Client: The surface in question is a largely greasy patch with an acidic edge, built from helices, strands and loops of an amidohydrolase-related domain-containing protein from the mushroom Hypsizygus marmoreus. The binder covering it is a nanobody. Both chains are numbered sequentially from their first residue.

Target sequence: MSVKVCGYLVNEEAVLQHGIQMGLGTDGDMYTRSDTMCDSFIDIMGRAGLLGHARWVGVMVKGELRRCIALGNNDPYDYLPMPSREKIDQLKKVLHIEKEPRWYIYA

Starting binder sequence: QVQLQESGGGLVQAGGSLRLSCVASGRTSRPNISVWFRQAPGKERKFVAAIGSRATSYAESVKGRFTISRDNAKNTVHLQMNSLKPEDTAVYYCHSFPLGSFESYWGKGTQVTVSS

How does the starting binder sit on that surface?

Consultant: All three CDRs take part. In CDR1, the binder's Pro31 and Ile33 lie against a target helix, touching Cys38, Phe41 and Ile42 among others. In CDR2, Ser53, Arg54 and Ala55 give backbone hydrogen bonds to the target's Asp39, and Ala50 meets its Leu51. In CDR3, Phe97 and Leu99 reach the target's Trp56, while Phe102 covers Gly58 and the stretch from Leu65 to Arg67. Structures and binding outcomes alike are computational estimates drawn from predicted interfaces; none of this has been measured.

Client: Trial 1 is Ile51Pro/Leu99Phe. Ile51, in CDR2, only grazes the target's Ile42. Leu99, in CDR3, packs against Met37, Cys38 and Trp56 and gives a backbone hydrogen bond to Arg67. Could this pair boost the binder's avidity for the target?

Consultant: No, it is predicted to reduce binding, and by a large margin, so the starting design remains the baseline. The model finds no reliable placement for the variant, so there are no new contacts to read. Proline stiffens the backbone, which may disturb CDR2, but the pair can't be separated here.

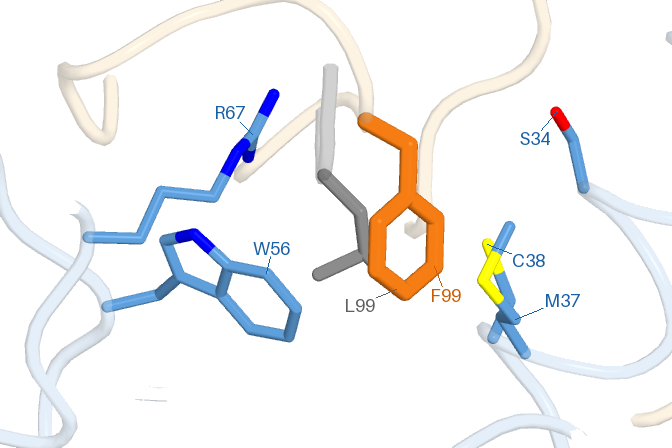
Close-up of Leu99Phe, with the old side chain gray, the new one orange and the target's Ser34, Met37, Cys38, Trp56 and Arg67 blue. These views use one predicted model apiece and draw its polar contacts as dashes; only those that persist from model to model count as bonds in the text.

Client: Trial 2 is Ser57Tyr/Phe97Tyr. Ser57, in CDR2, makes only slight contact with the target's Ile42 and Leu51; Phe97, in CDR3, packs on Phe41 and Trp56. True or false: this variant would outperform the baseline in binding the target?

Consultant: True, it is predicted to outperform it, and it becomes the new baseline. Tyr57 now packs on the target's Gly46 and Leu51, and its side chain hydrogen-bonds to the backbone of Gly46. Tyr97 shifts to Arg55. Elsewhere, Ser53 gains a hydrogen bond to Asp35, while Leu99 loses its bond to Arg67. The larger side chain at 57 probably helps by filling space that serine leaves open, but the two mutations share the credit.

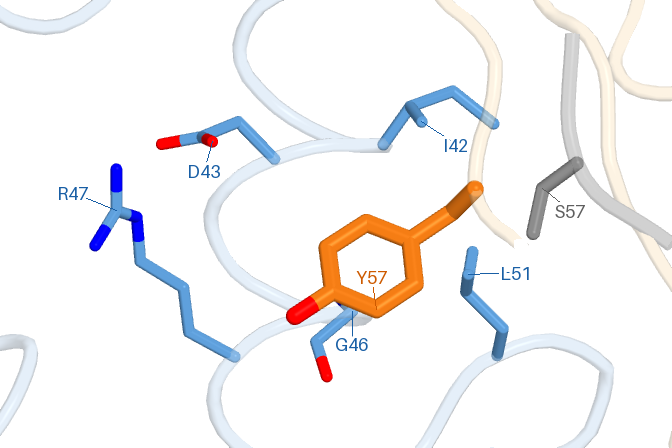
Close-up of Ser57Tyr, with the target's Ile42, Asp43, Gly46, Arg47 and Leu51.

Client: Trial 3 is Leu99Phe alone. In the new baseline, Leu99 packs on the target's Cys38, Phe41 and Trp56. Does the variant bind the target more tightly than the baseline?

Consultant: Yes, tighter binding is predicted, and Phe99 is carried forward. It keeps those three contacts and adds Met37, while the binder's His95 now meets the target's Gly52. A larger aromatic side chain plausibly covers more of this greasy pocket. The result also shifts suspicion for trial 1 toward Ile51Pro, though the baseline has changed since then.

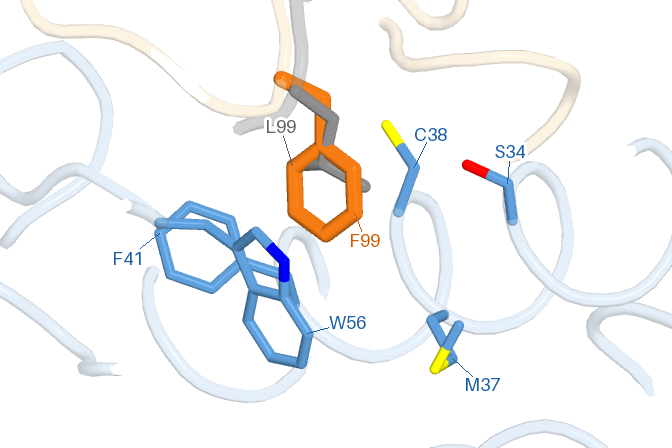
Close-up of Leu99Phe, with the target's Ser34, Met37, Cys38, Phe41 and Trp56.

Client: Trial 4 is Pro31Trp/Tyr57Ser. Pro31, in CDR1, packs on the target's Ser34 and Cys38. Tyr57 holds Gly46 and Leu51, as described. Could the pair boost binding?

Consultant: No, it is predicted to reduce binding sharply, and the baseline stands. Trp31 does find partners: it packs on the target's Tyr31, Ser34 and Asp35 and hydrogen-bonds to Asp35. Ser57, however, drops the hydrogen bond to Gly46 and keeps only faint contacts, and His95 comes away from the target's Gly52. Losing the tyrosine's bulk may account for part of the fall, but the contacts don't explain its size, and the two mutations aren't separated.

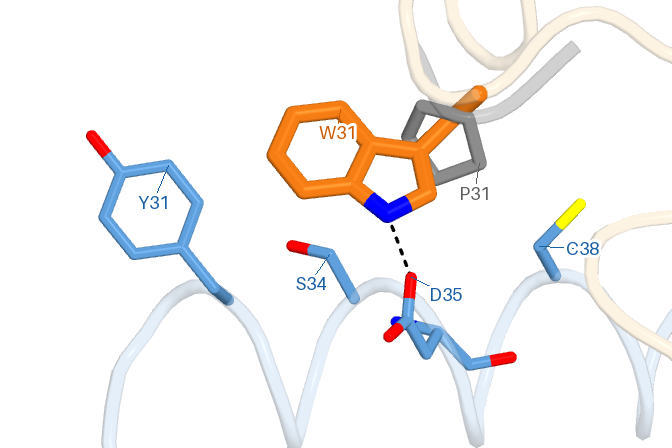
Close-up of Pro31Trp, with the target's Tyr31, Ser34, Asp35 and Cys38.

Client: Trial 5 is Ile33Thr, in CDR1. Ile33 packs on the target's Cys38, Phe41 and Ile42. True or false: the variant would outperform the baseline?

Consultant: False, it is predicted to underperform badly, and the baseline stays. The modelled complex is too uncertain to show what Thr33 touches. Threonine is smaller and more polar than isoleucine, so it is probably a poor match for such a greasy spot.

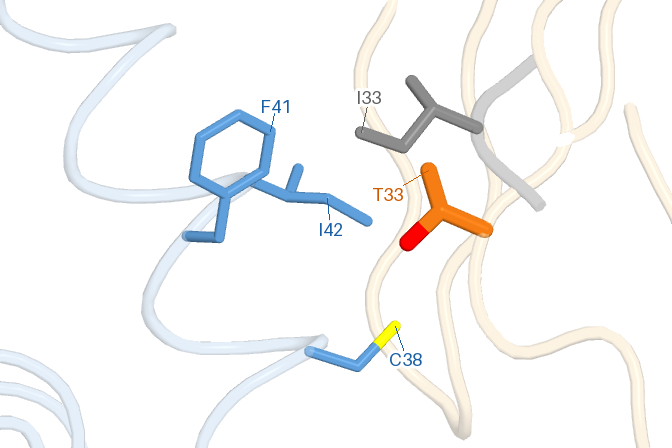
Close-up of Ile33Thr, with the target's Cys38, Phe41 and Ile42.

Client: Trial 6 is Gly52Asp, in CDR2. The binder's Gly52 lies close to the target's Cys38, Asp39 and Ile42 but makes little contact with them. With respect to the target, is binding tighter than the baseline's?

Consultant: No; binding is predicted to be much weaker, and the mutation is dropped. Again no trustworthy placement emerges, so the contacts can't be compared. The likely problem is a bulkier, negatively charged side chain arriving next to the target's own acidic Asp39.

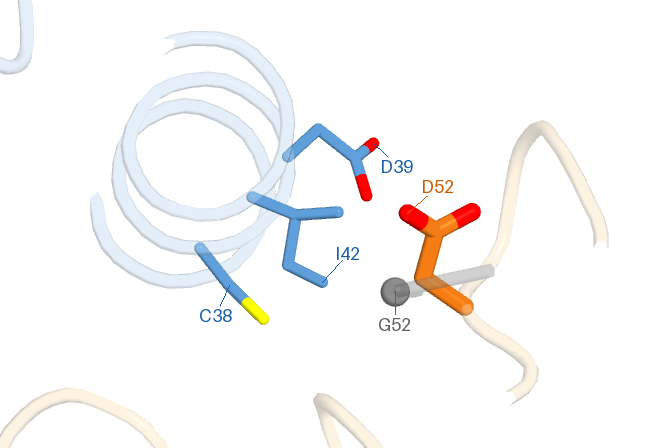
Close-up of Gly52Asp, with the target's Cys38, Asp39 and Ile42.

Client: Trial 7 is Tyr57Ser/Phe102Gln. Tyr57 still holds Gly46 and Leu51. Phe102, in CDR3, now packs on a broad set of target residues: Val5, Arg55, Val57, Ala70, Asn73, Leu80 and Tyr106. Could this pair boost binding?

Consultant: No, weaker binding is predicted, though the drop is less drastic than in the last few trials, and the baseline is unchanged. Gln102 packs only on Val57 and Tyr106, with backbone hydrogen bonds to Arg55 and Tyr106. Ser57 once more makes only slight contact. Both positions lose packing, which fits the drop, but their shares can't be told apart.

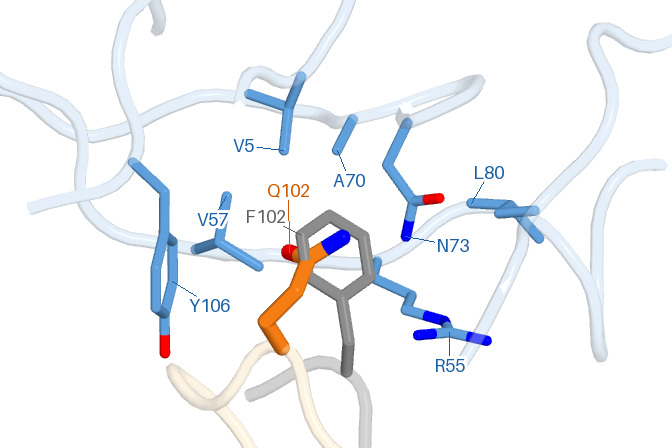
Close-up of Phe102Gln, with the target's Val5, Arg55, Val57, Ala70, Asn73, Leu80 and Tyr106.

Client: Trial 8 is Phe102Met, replacing the same CDR3 phenylalanine and its wide set of contacts. True or false: it would outperform the baseline?

Consultant: True, it is predicted to do better, and Met102 joins the baseline. It keeps every packing contact except Ala70 and adds a backbone hydrogen bond to the target's Tyr106. Methionine is greasy and flexible, so it may suit this mixed pocket, although the contacts alone don't make the gain obvious.

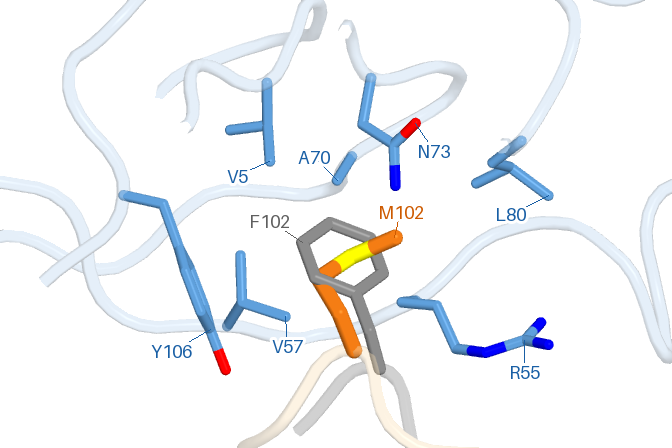
Close-up of Phe102Met, with the target's Val5, Arg55, Val57, Ala70, Asn73, Leu80 and Tyr106.

Client: Trial 9 is Gly52Asp/Phe99Ile. The binder's Gly52 is still close to the target's Cys38, Asp39 and Ile42, and Phe99 packs on Met37, Cys38, Phe41 and Trp56. Does this variant bind more tightly than the baseline?

Consultant: No; much weaker binding is predicted, and the baseline holds. The model can't place this variant reliably either. Gly52Asp alone also does very poorly in trial 6, so it may be enough to explain the result. That leaves isoleucine at 99 unjudged.

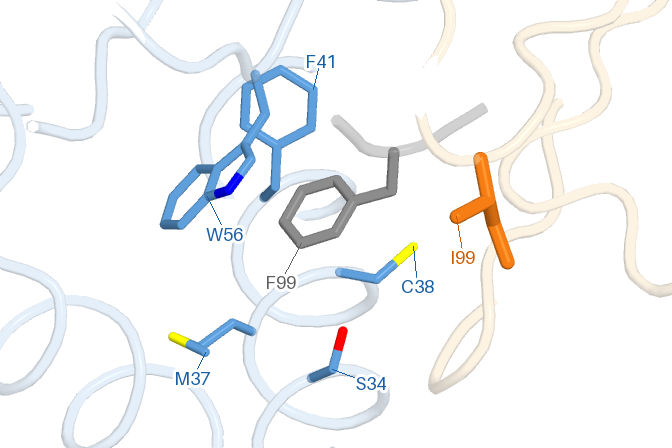
Close-up of Phe99Ile, the variant laid onto the earlier design's pose, with the target's Ser34, Met37, Cys38, Phe41 and Trp56.

Client: Trial 10 is Arg54Ser, in CDR2. Arg54 gives a backbone hydrogen bond to the target's Asp39. Could serine boost binding?

Consultant: No, binding is predicted to stay about level, so the baseline keeps its arginine. Ser54 retains the backbone bond and adds a side-chain hydrogen bond to Asp39. Since the original contact comes from the backbone, changing the side chain plausibly costs little.

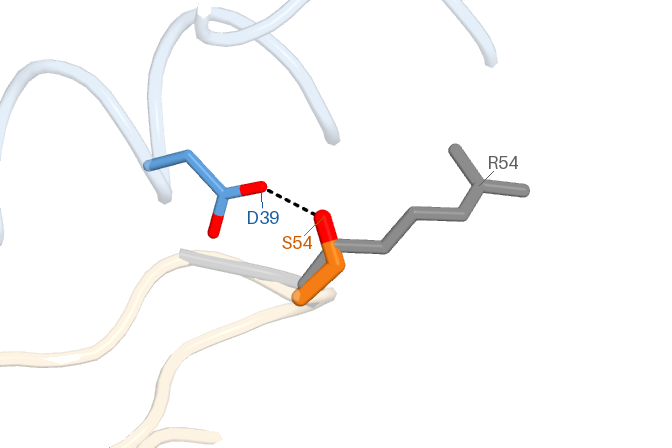
Close-up of Arg54Ser, with the target's Asp39.

Client: Trial 11 is Phe99Tyr, in CDR3. Phe99 still packs on the target's Met37, Cys38, Phe41 and Trp56. True or false: tyrosine would outperform it?

Consultant: False, it is predicted to fall far short, and Phe99 stays. Tyr99 loses Phe41, and neighbouring contacts go too: the binder's His95 and Tyr97 both come away from the target's Gly52. The two side chains differ only by a hydroxyl, so a polar group probably sits badly in this greasy pocket.

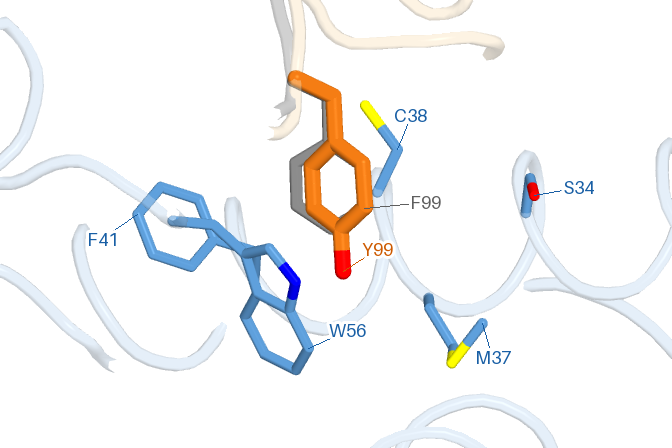
Close-up of Phe99Tyr, with the target's Ser34, Met37, Cys38, Phe41 and Trp56.

Client: Trial 12 is Phe99Leu, at the same position and against the same four target residues. Is binding tighter than the baseline's?

Consultant: No; weaker binding is predicted, though the loss is milder than with tyrosine, and Phe99 stays. Leu99 still touches all four residues, but His95 and Tyr97 again lose the target's Gly52. Leucine is smaller and lacks an aromatic ring, so it probably fills the pocket less well, in line with trial 3.

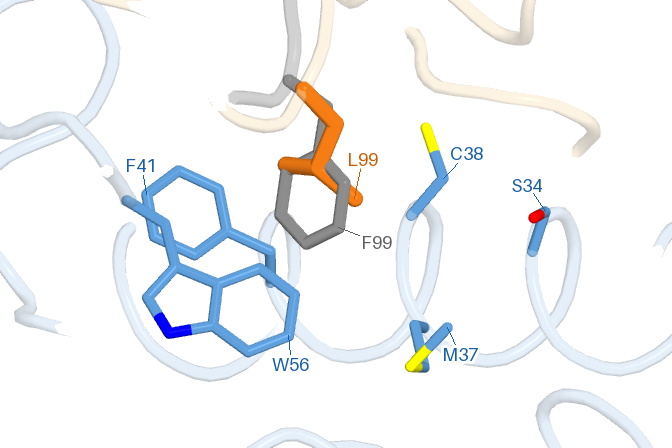
Close-up of Phe99Leu, with the target's Ser34, Met37, Cys38, Phe41 and Trp56.

Client: Trial 13 is Tyr57Asp, in CDR2. Tyr57 packs on the target's Gly46 and Leu51 and hydrogen-bonds to the backbone of Gly46. Could aspartate boost binding?

Consultant: No, it is expected to weaken binding, and Tyr57 stays. Asp57 touches only Leu51, and His95 and Tyr97 let go of the target's Gly52. A small, charged side chain is probably a poor substitute for an aromatic one beside a leucine.

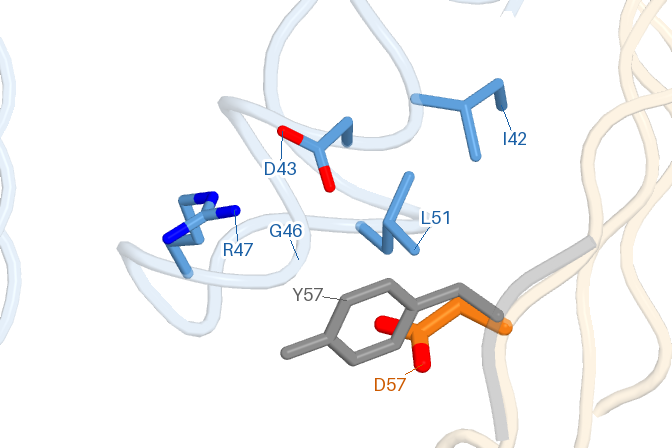
Close-up of Tyr57Asp, with the target's Ile42, Asp43, Gly46, Arg47 and Leu51.

Client: Trial 14 is Tyr97Phe, in CDR3. Tyr97 packs on the target's Gly52 and Arg55, and its side chain hydrogen-bonds to the backbone of Gly52. True or false: phenylalanine would outperform it?

Consultant: False, the two are predicted to tie, more or less, and the baseline keeps tyrosine. Phe97 holds the same packing and loses only the hydrogen bond, so the ring seems to matter more than the hydroxyl. This also hints that Ser57Tyr did most of the work in trial 2, though on a different baseline.

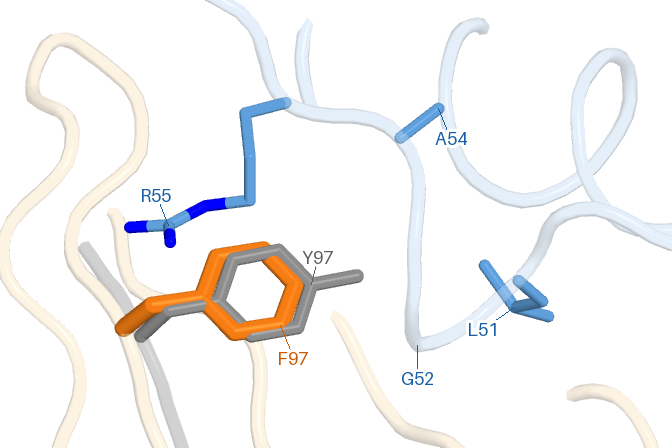
Close-up of Tyr97Phe, with the target's Leu51, Gly52, Ala54 and Arg55.

Client: Trial 15 is Tyr57His, back in CDR2 against the target's Gly46 and Leu51. Does histidine bind more tightly than the baseline?

Consultant: No, binding is predicted to be essentially unchanged, and tyrosine remains. His57 packs on both residues but loses the hydrogen bond to Gly46, and His95 leaves the target's Gly52. Another aromatic ring apparently preserves what counts here.

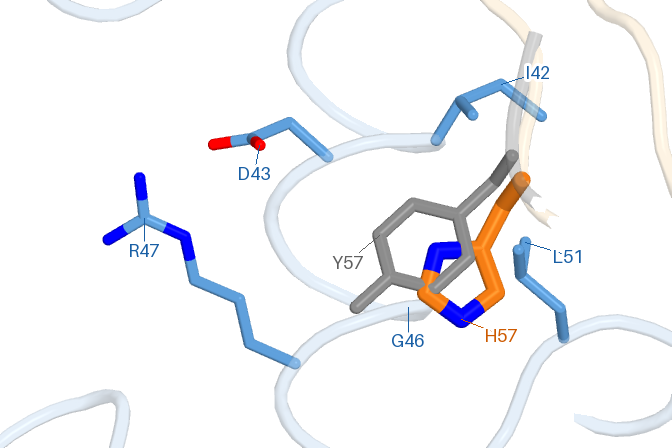
Close-up of Tyr57His, with the target's Ile42, Asp43, Gly46, Arg47 and Leu51.

Client: Trial 16 is Ser53Thr, in CDR2. Ser53 packs on and hydrogen-bonds to the target's Asp35, and gives a backbone hydrogen bond to Asp39. Could threonine boost binding?

Consultant: No, binding is expected to stay about level, and serine is kept. Thr53 retains the packing and the backbone bond but loses the hydrogen bond to Asp35. The binder's Arg30 gains a salt bridge to that same aspartate, which may offset the loss.

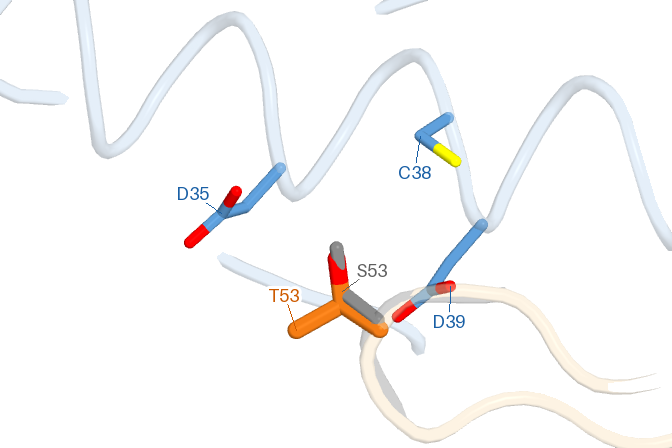
Close-up of Ser53Thr, with the target's Asp35, Cys38 and Asp39.

Client: Which design is best overall, then?

Consultant: The baseline set in trial 8, which carries Ser57Tyr, Phe97Tyr, Leu99Phe and Phe102Met. It is predicted to bind far better than the start, with a confidently modelled interface.

Final binder sequence: QVQLQESGGGLVQAGGSLRLSCVASGRTSRPNISVWFRQAPGKERKFVAAIGSRATYYAESVKGRFTISRDNAKNTVHLQMNSLKPEDTAVYYCHSYPFGSMESYWGKGTQVTVSS

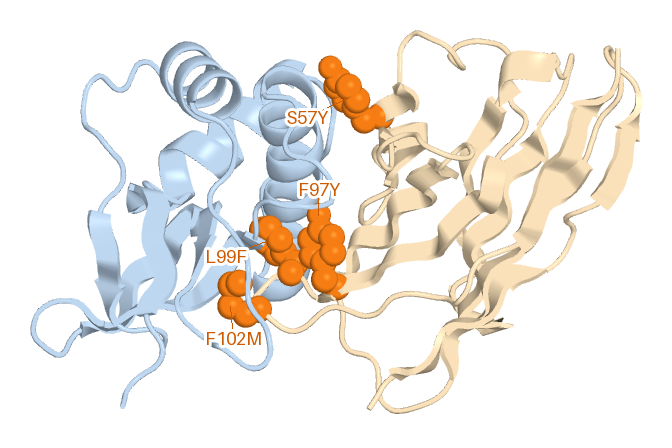
The whole final complex, target pale blue and binder pale orange, with the side chains that differ from the start as orange spheres.

Client: What does this target want from a binder?

Consultant: The predictions favor a greasy core with an aromatic centre. Position 99 carries much of it: phenylalanine suits the pocket of Met37, Cys38, Phe41 and Trp56, leucine is weaker and tyrosine much worse. Position 33 should stay greasy, as isoleucine is, since threonine is heavily penalized. At 102, methionine is favored over phenylalanine; glutamine looks poor, though it is only tried alongside a loss at 57.

At 57, an aromatic ring against Gly46 and Leu51 is favored. Tyrosine and histidine are about equal, aspartate is worse, and serine, once replaced, returns only in pairs that do badly. Position 97 accepts tyrosine or phenylalanine.

Near the acidic Asp35 and Asp39, small polar residues at 53 and 54 are tolerated, and the backbone bonds to Asp39 seem worth preserving. Position 52 is best left as glycine; aspartate there is strongly disfavored. Proline at 51 is also suspect, though never tested alone, and tryptophan at 31 remains unresolved for the same reason.